Student: What is the starting design, and how does it sit on its target?

The target, a DUF4806 domain-containing protein from Aedini: MFRSVPGFRFPLKTAEDIEDLERSARASATIRRQYIELLRKARRLVEKPSFAFLKLFSDASLLDYNYSGRCNFSGTQKKAMKDYKIFAECIVEAWGGESYSIEELRQYLCNAITLVNNRKRGARFRKNQRSTRGDKK

The starting binder: QFFSEEFLAELEDDLIDFLYEHLLAAGEEGDLEAAFAEARAMASRILQEVLSSVDEEEDEETVEEKVKEAARALLQ

Predicted structure:
């Protein structure tokens, strides 16, 4: 059962929701613990951590983030997931027990961003394909 | 391979996204599937060439700079 973290509805929908969760988890040990419990529940629903992560964070919420915070090649500054407690410390605490190294968890976050970007690119392709056909397929 | 998998994956994904958006902006919108396939192919070639040219002791920032330079040169 997804008992929400008070003040939040998952999956988070915007970058602002992510920033609010980060502030709340930094300010409240209770919120931090509730979020870690939610991560554990989500983890049990799917086989891979990247999919568990994406049950809590919508594709749209993640578009301004990457792992490292490097500017993308267009010069747009991205927000560094590695610097957020909700992406670094909390995920390690929730999932980093006997099963996963810190390096593996970092890779799962990068994989989640790759999945989001592939879905974005695939959705653009599927939308144009439907527009150009004009009949059912 | 002397760089972490997450660094290389992030770098390749940024590169694909950059090349794909450039190909779309170049005005030939007739086949988005072909543009995406082209972007992936270009990204793979750039990354492979840069990684083959760097010393084992060069850091991630140097690799990133070389990839950025190669990508921008290709698009001019």
């Amino acid at each position: 059962m997804f008992r929400s973290v008070p003040g939040f509805r998952f999956p988070l929908k915007t970058a602002e929701d992510i920033e609010d969760l980060e502030r709340s988890a930094r300010a409240s040990a209770t919120i931090r613990r509730q979020y870690i419990e939610l991560l554990r529940k989500a983890r049990r629903l799917v086989e891979k951590p990247s999919f568990a992560f994406l049950k809590l964070f919508s594709d749209a919420s993640l578009l301004d983030y990457n792992y490292s915070g490097r500017c993308n090649f267009s010069g747009t500054q991205k927000k560094a997931m590695k610097d957020y407690k909700i992406f670094a410390e909390c995920i390690v605490e929730a999932w980093g027990g006997e099963s996963y190294s810190i390096e593996e968890l970092r890779q799962y976050l990068c994989n989640a961003i790759t999945l989001v970007n592939n879905r974005k690119r695939g959705a653009r392709f599927r939308k144009n394909q439907r527009s150009t056909r004009g009949d059912k397929k | 391979q002397f760089f972490s998998e997450e660094f290389l994956a992030e770098l390749e994904d940024d590169l694909i996204d950059f090349l794909y958006e450039h190909l779309l902006a170049a005005g030939e919108e007739g086949d988005l599937e072909a543009a995406f396939a082209e972007a992936r192919a270009m990204a793979s070639r750039i990354l492979q060439e840069v990684l083959s040219s760097v010393d084992e002791e060069e850091d991630e920032e140097t690799v990133e700079e070389k990839v950025k330079e190669a990508a921008r040169a290709l698009l001019q």

Tutor: It is a three-helix minibinder of 76 residues, with no reliable placement on the target. Every structure and binding outcome here is computed, not measured.

Student: Is A71→D, in binder helix 3, expected to increase affinity?

Tutor: No, a decrease is expected. Neither version docks convincingly, so contacts cannot explain why.

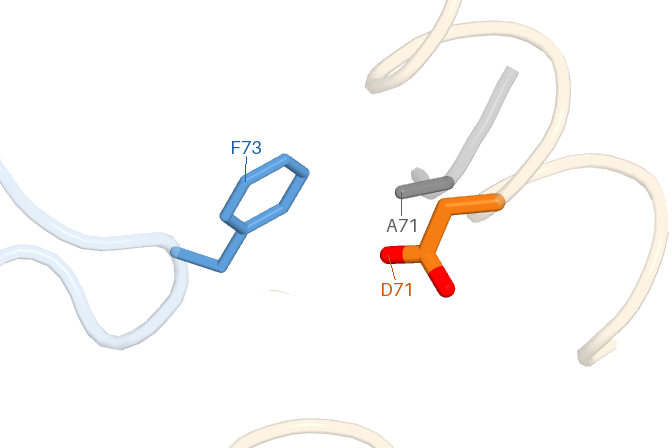
A71→D near target F73, with the old side chain gray, the new one orange and target residues blue. In every panel, a dashed line is a polar contact in that particular model; only those that persist from model to model count as bonds in the text.

Student: Does a variant with E5→D and E21→G, both in helix 1, show enhanced affinity?

Tutor: No, predicted affinity is comparable, and the placement remains uncertain.

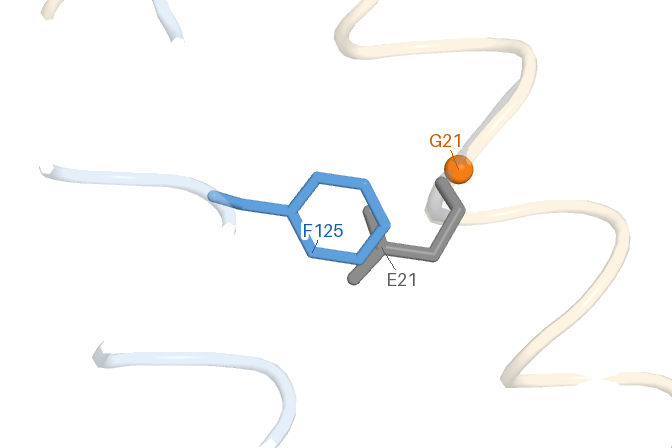
E21→G near target F125, with the old binder overlaid on the new pose.

Student: If helix 1 carried L15→Q, would binding get stronger?

Tutor: It is predicted to weaken instead. Glutamine adds polarity, but there is no dependable interface to interpret.

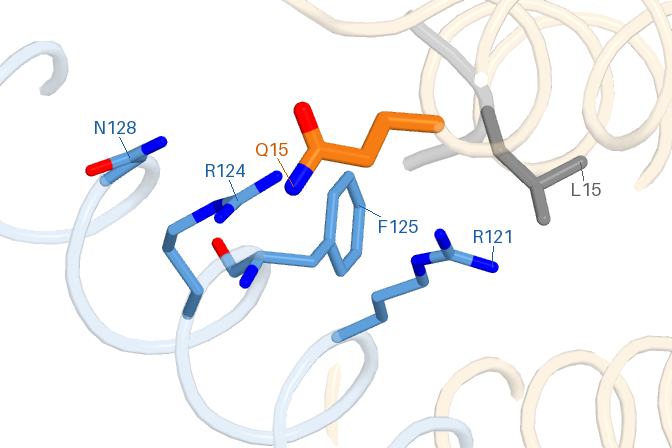
L15→Q near target R121, R124, F125 and N128, with the old binder overlaid on the new pose.

Student: With E10→F in helix 1 and E60→Q in helix 3, is the binder a weaker or stronger partner?

Tutor: Weaker, the models suggest. Two negative charges go, and the pose is still unresolved.

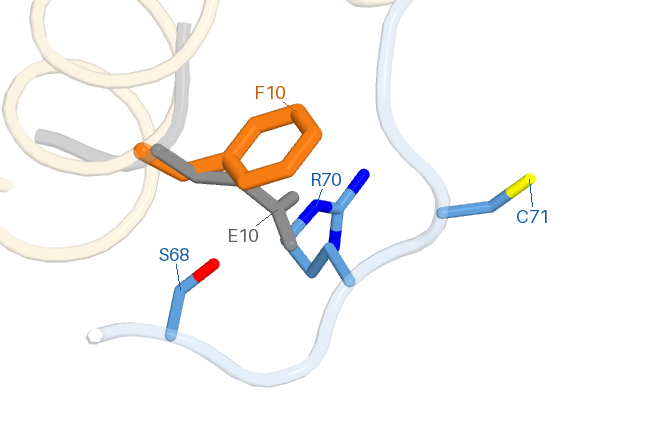
E10→F near target S68, R70 and C71, with the old binder overlaid on the new pose.

Student: What happens with E6→K and D14→F in helix 1, plus E33→K in helix 2?

Tutor: Predicted binding deteriorates, again without trustworthy contacts. The starting design remains the baseline, our best so far.

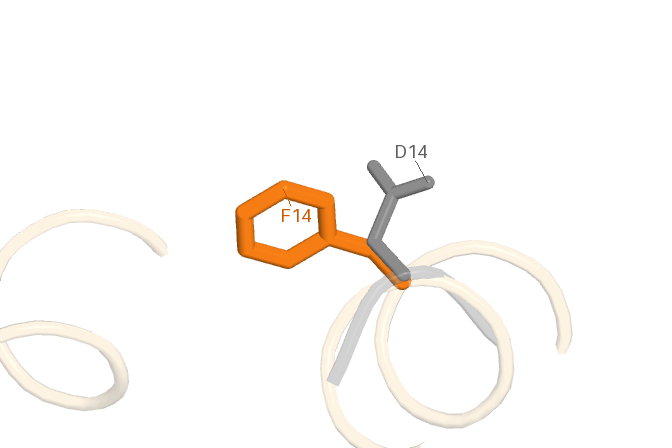
D14→F, with the old binder overlaid on the new pose and no target residue close enough to draw.

Student: Is A9→I, in helix 1, expected to increase affinity?

Tutor: Yes, a large increase is expected, and a clear pose emerges. I9 rests against Q107 and C110 on a target helix. Its larger, branched side chain probably covers surface that alanine cannot reach. This becomes the baseline.

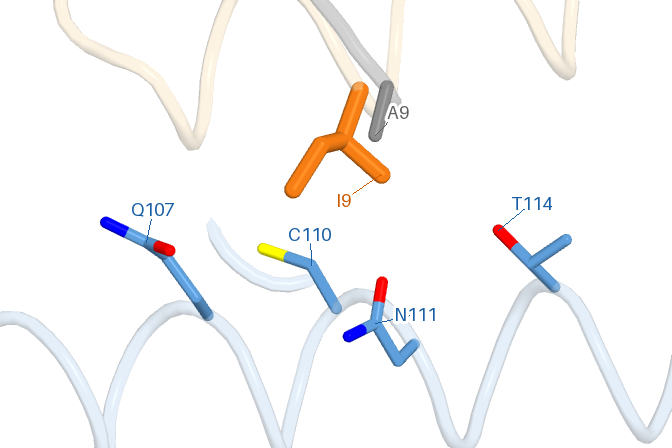
A9→I beside target Q107, C110, N111 and T114.

Student: Binder L11 now contacts target F73, E21 forms a salt bridge with target R124, and E33 lies against target F125. Do L11→D, E21→D and E33→K together enhance affinity?

Tutor: No, predicted affinity is greatly diminished, and the pose becomes unreliable. Putting a charge against F73 is a plausible cause, though shortening the salt-bridging residue or reversing the charge at 33 could also matter.

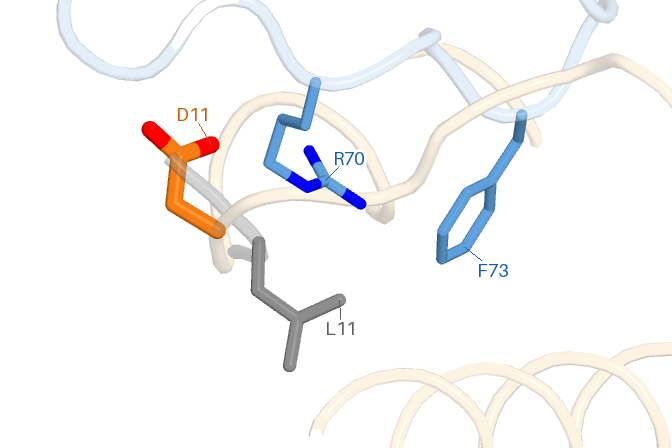
L11→D near target R70 and F73, with the variant overlaid on the earlier pose.

Student: E64, in helix 3, makes a salt bridge with R70 in a target loop. Would E64→R strengthen binding?

Tutor: Yes, it is predicted to, and the mutation is kept. R64 lies along target R70 and F73 and hydrogen-bonds to the backbone of C71. Binder E61 takes over the salt bridge, while E6 loses contact with target C110. The added loop contacts seem to outweigh having two positive charges close together.

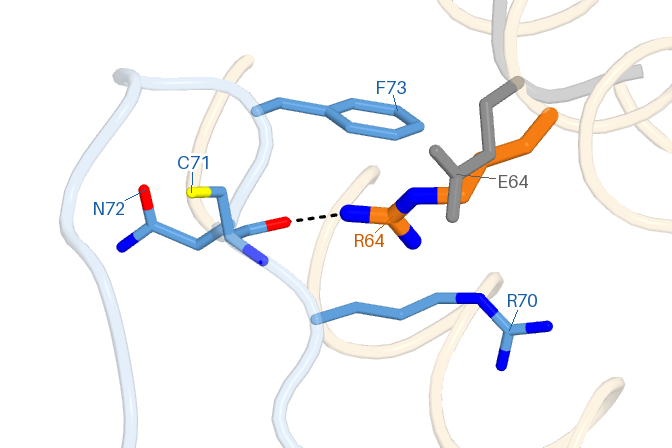
E64→R beside target R70, C71, N72 and F73.

Student: Binder F7 also leans on R70. Does F7→Y make a weaker or stronger partner?

Tutor: Neither, by prediction. Tyrosine keeps that contact, and its hydroxyl apparently adds little. F7 stays.

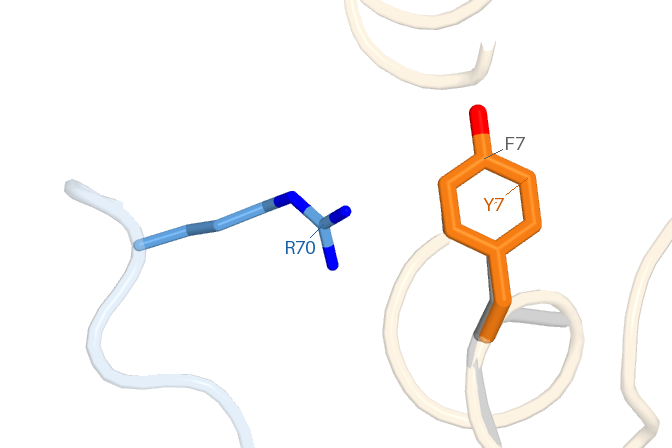
F7→Y beside target R70.

Student: Binder D13 touches target T114, hydrogen-bonds to N117 and pairs with R121, while our R64 holds the loop. What happens with D13→N and R64→I?

Tutor: Modelled binding deteriorates sharply. N13 contacts only T114, now with a hydrogen bond, and I64 only R70. The binder's E61 salt bridge and its L24 contact with target R124 disappear too. Isoleucine cannot hydrogen-bond through its side chain and asparagine has no charge, so either could contribute.

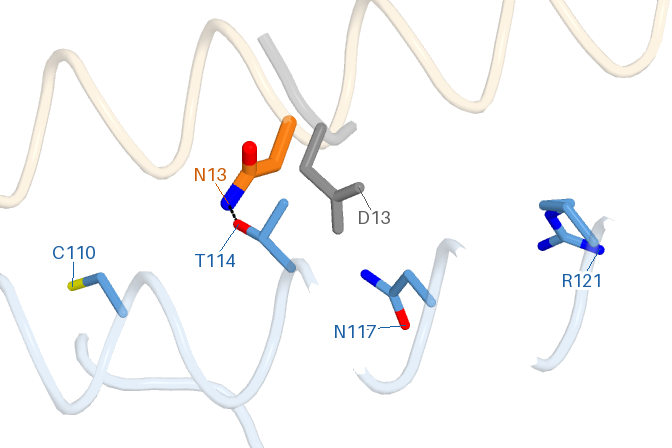
D13→N beside target C110, T114, N117 and R121.

Student: Binder L15 touches target F73. Is L15→V expected to increase affinity?

Tutor: No change is expected. Valine still reaches the ring, so a smaller hydrophobic residue seems sufficient. The baseline keeps leucine.

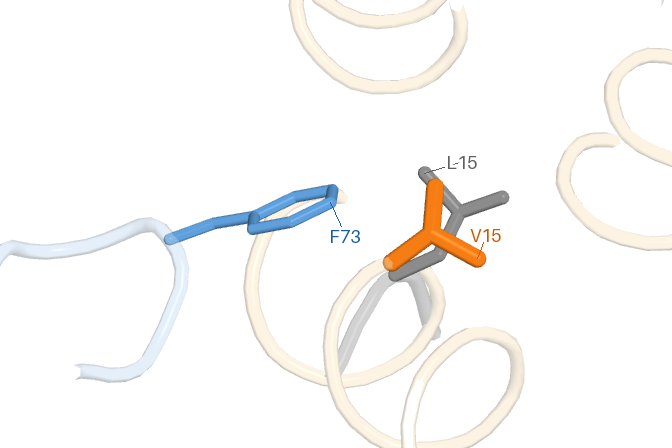
L15→V beside target F73.

Student: L32 in helix 2 contacts target F125 and N128, and K68 in helix 3 contacts F73. Does the variant with L32→A and K68→L show enhanced affinity?

Tutor: Yes, predicted affinity is enhanced, and both carry forward. A32 keeps only the F125 contact, L68 sits against F73, and binder D14 gains a hydrogen bond to that residue's backbone. Leucine may suit the aromatic ring better than lysine, but the two effects cannot be separated.

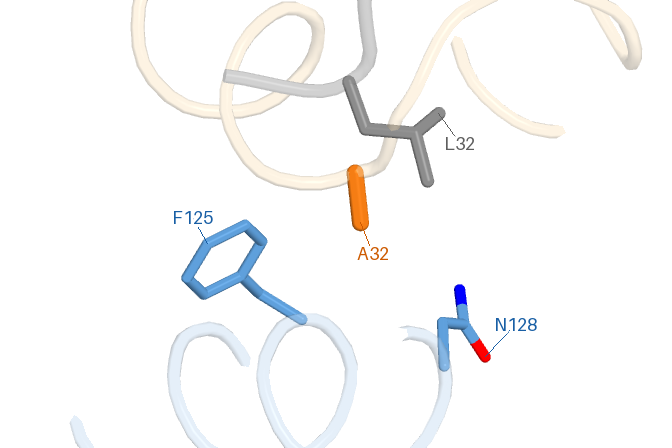
L32→A beside target F125 and N128.

Student: Binder E5 touches target Q107. E10 lies against target N66 and Y67, hydrogen-bonding to S68 and the backbones of Y67 and S68. Would E5→D with E10→R strengthen binding?

Tutor: No, it is predicted to weaken greatly, leaving no dependable pose. I suspect E10→R, since arginine cannot replace a carboxylate as a hydrogen-bond acceptor. E5→D appeared in a neutral pair earlier, but without a reliable pose, so that is thin evidence.

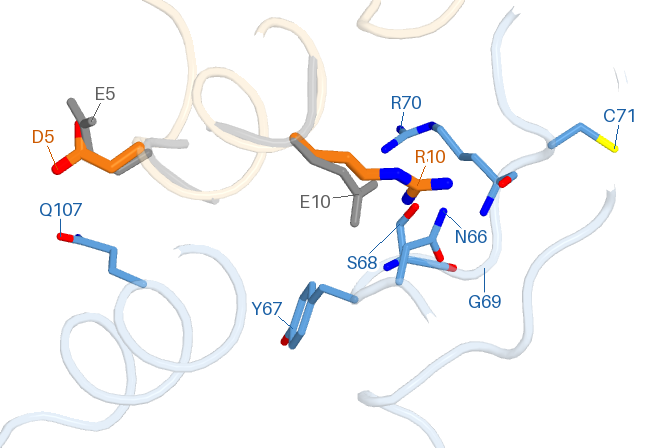
E10→R and E5→D near target N66 through C71 and Q107, with the variant overlaid on the earlier pose.

Student: Three binder residues meet target R121: D17 by a salt bridge, Y20 by packing and a backbone hydrogen bond, and F36 by packing. Do D17→N, Y20→F and F36→D make a weaker or stronger partner?

Tutor: Stronger, the models suggest, and all three join the baseline. D36 now supplies a salt bridge to R121 and touches target F125. N17 hydrogen-bonds to R121 and contacts N117, while F20 lies against R121 and R124.

Elsewhere, binder A32 reaches R124, and the backbone of G30 hydrogen-bonds to target N128. Binder D13 loses its R121 salt bridge, and R40 comes close to that like charge. Pairing R121 from helix 2 may seat the binder better, though no single mutation can be credited.

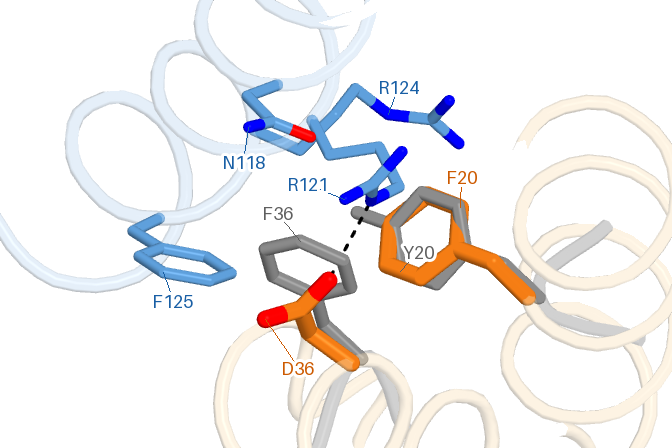
Y20→F and F36→D beside target N118, R121, R124 and F125.

Student: Binder D14 contacts target N72 and F73, with that backbone hydrogen bond, and F18 touches F73 too. What happens with D14→H and F18→L?

Tutor: Predicted binding falls steeply, and the placement becomes uncertain. Histidine may disrupt the hydrogen bond, or leucine may cover F73 less well.

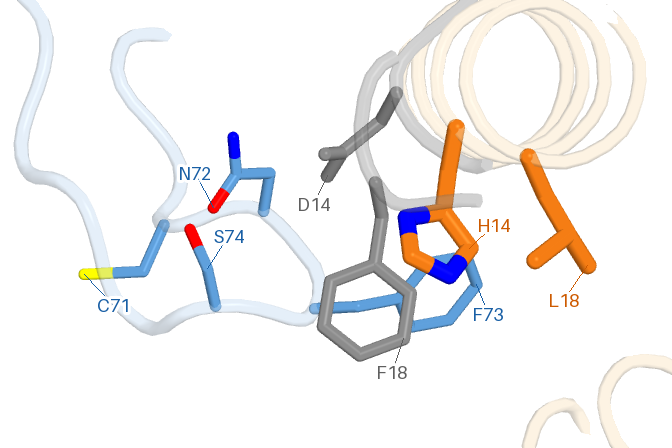
D14→H and F18→L near target C71, N72, F73 and S74.

Student: Binder E6 touches target Y67 and forms a salt bridge with R106. Is E6→P expected to increase affinity?

Tutor: No change is expected. Proline gives up the salt bridge but contacts target Y67, E103, R106 and Q107, which may compensate. Helices also tolerate proline best near their start. E6 stays.

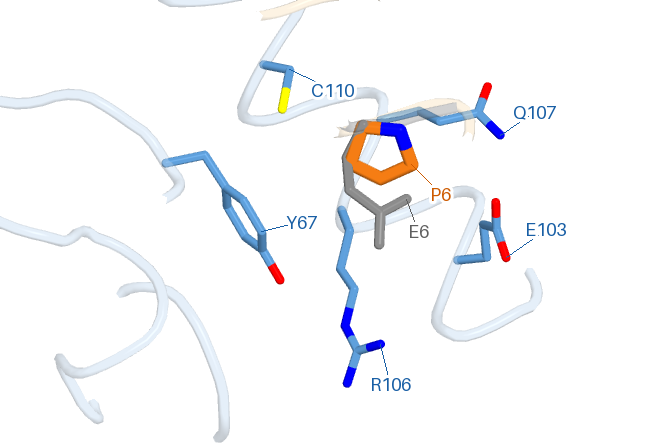
E6→P beside target Y67, E103, R106, Q107 and C110.

Student: Binder L24 rests on target R124. Does L24→M enhance affinity?

Tutor: No, predicted affinity is comparable. Methionine only grazes target R124 and N128, suggesting that close packing here matters little. L24 stays.

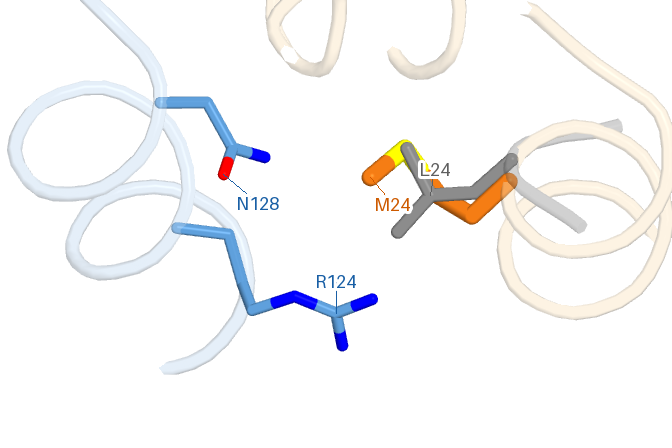
L24→M beside target R124 and N128.

Student: Which design is best overall?

Tutor: The one carrying A9→I, D17→N, Y20→F, L32→A, F36→D, E64→R and K68→L. It has a confident modelled interface and is predicted to bind far better than the start.

Its sequence: QFFSEEFLIELEDDLINFLFEHLLAAGEEGDAEAADAEARAMASRILQEVLSSVDEEEDEETVREKVLEAARALLQ

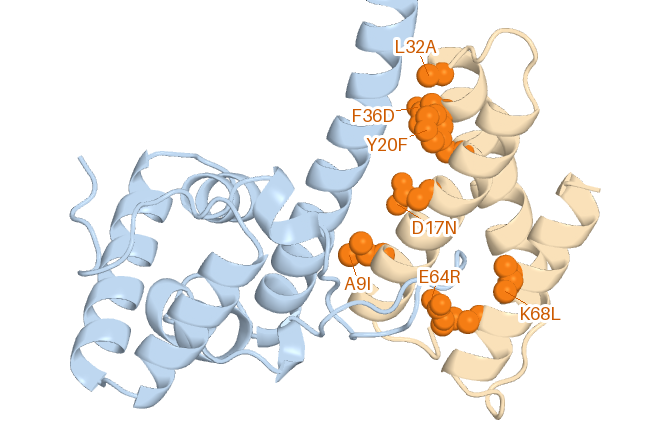
The final complex, with the target pale blue, the binder pale orange and side chains changed from the start as orange spheres.

Student: So what does this target want from a binder?

Tutor: The predictions favor gripping both its loop and its neighboring helical face. On the helix, they favor isoleucine at binder position 9, against Q107 and C110. Farther along, binder N17, F20 and D36 work as a set around target R121, with D13 bonding to N117 and E21 pairing with R124.

At the loop, they favor surrounding target F73 with hydrophobic residues at binder positions 11, 15, 18, 67 and 68. Binder E10, D14 and R64 supply hydrogen bonds to the loop's backbone, while E60 and E61 balance target R70. Positions 6, 7, 15 and 24 allow some variation.

They argue against a charge at 11, a positive residue at 10, and disturbing 13, 14, 18 or 64, although each of those warnings comes from mutations made in combination.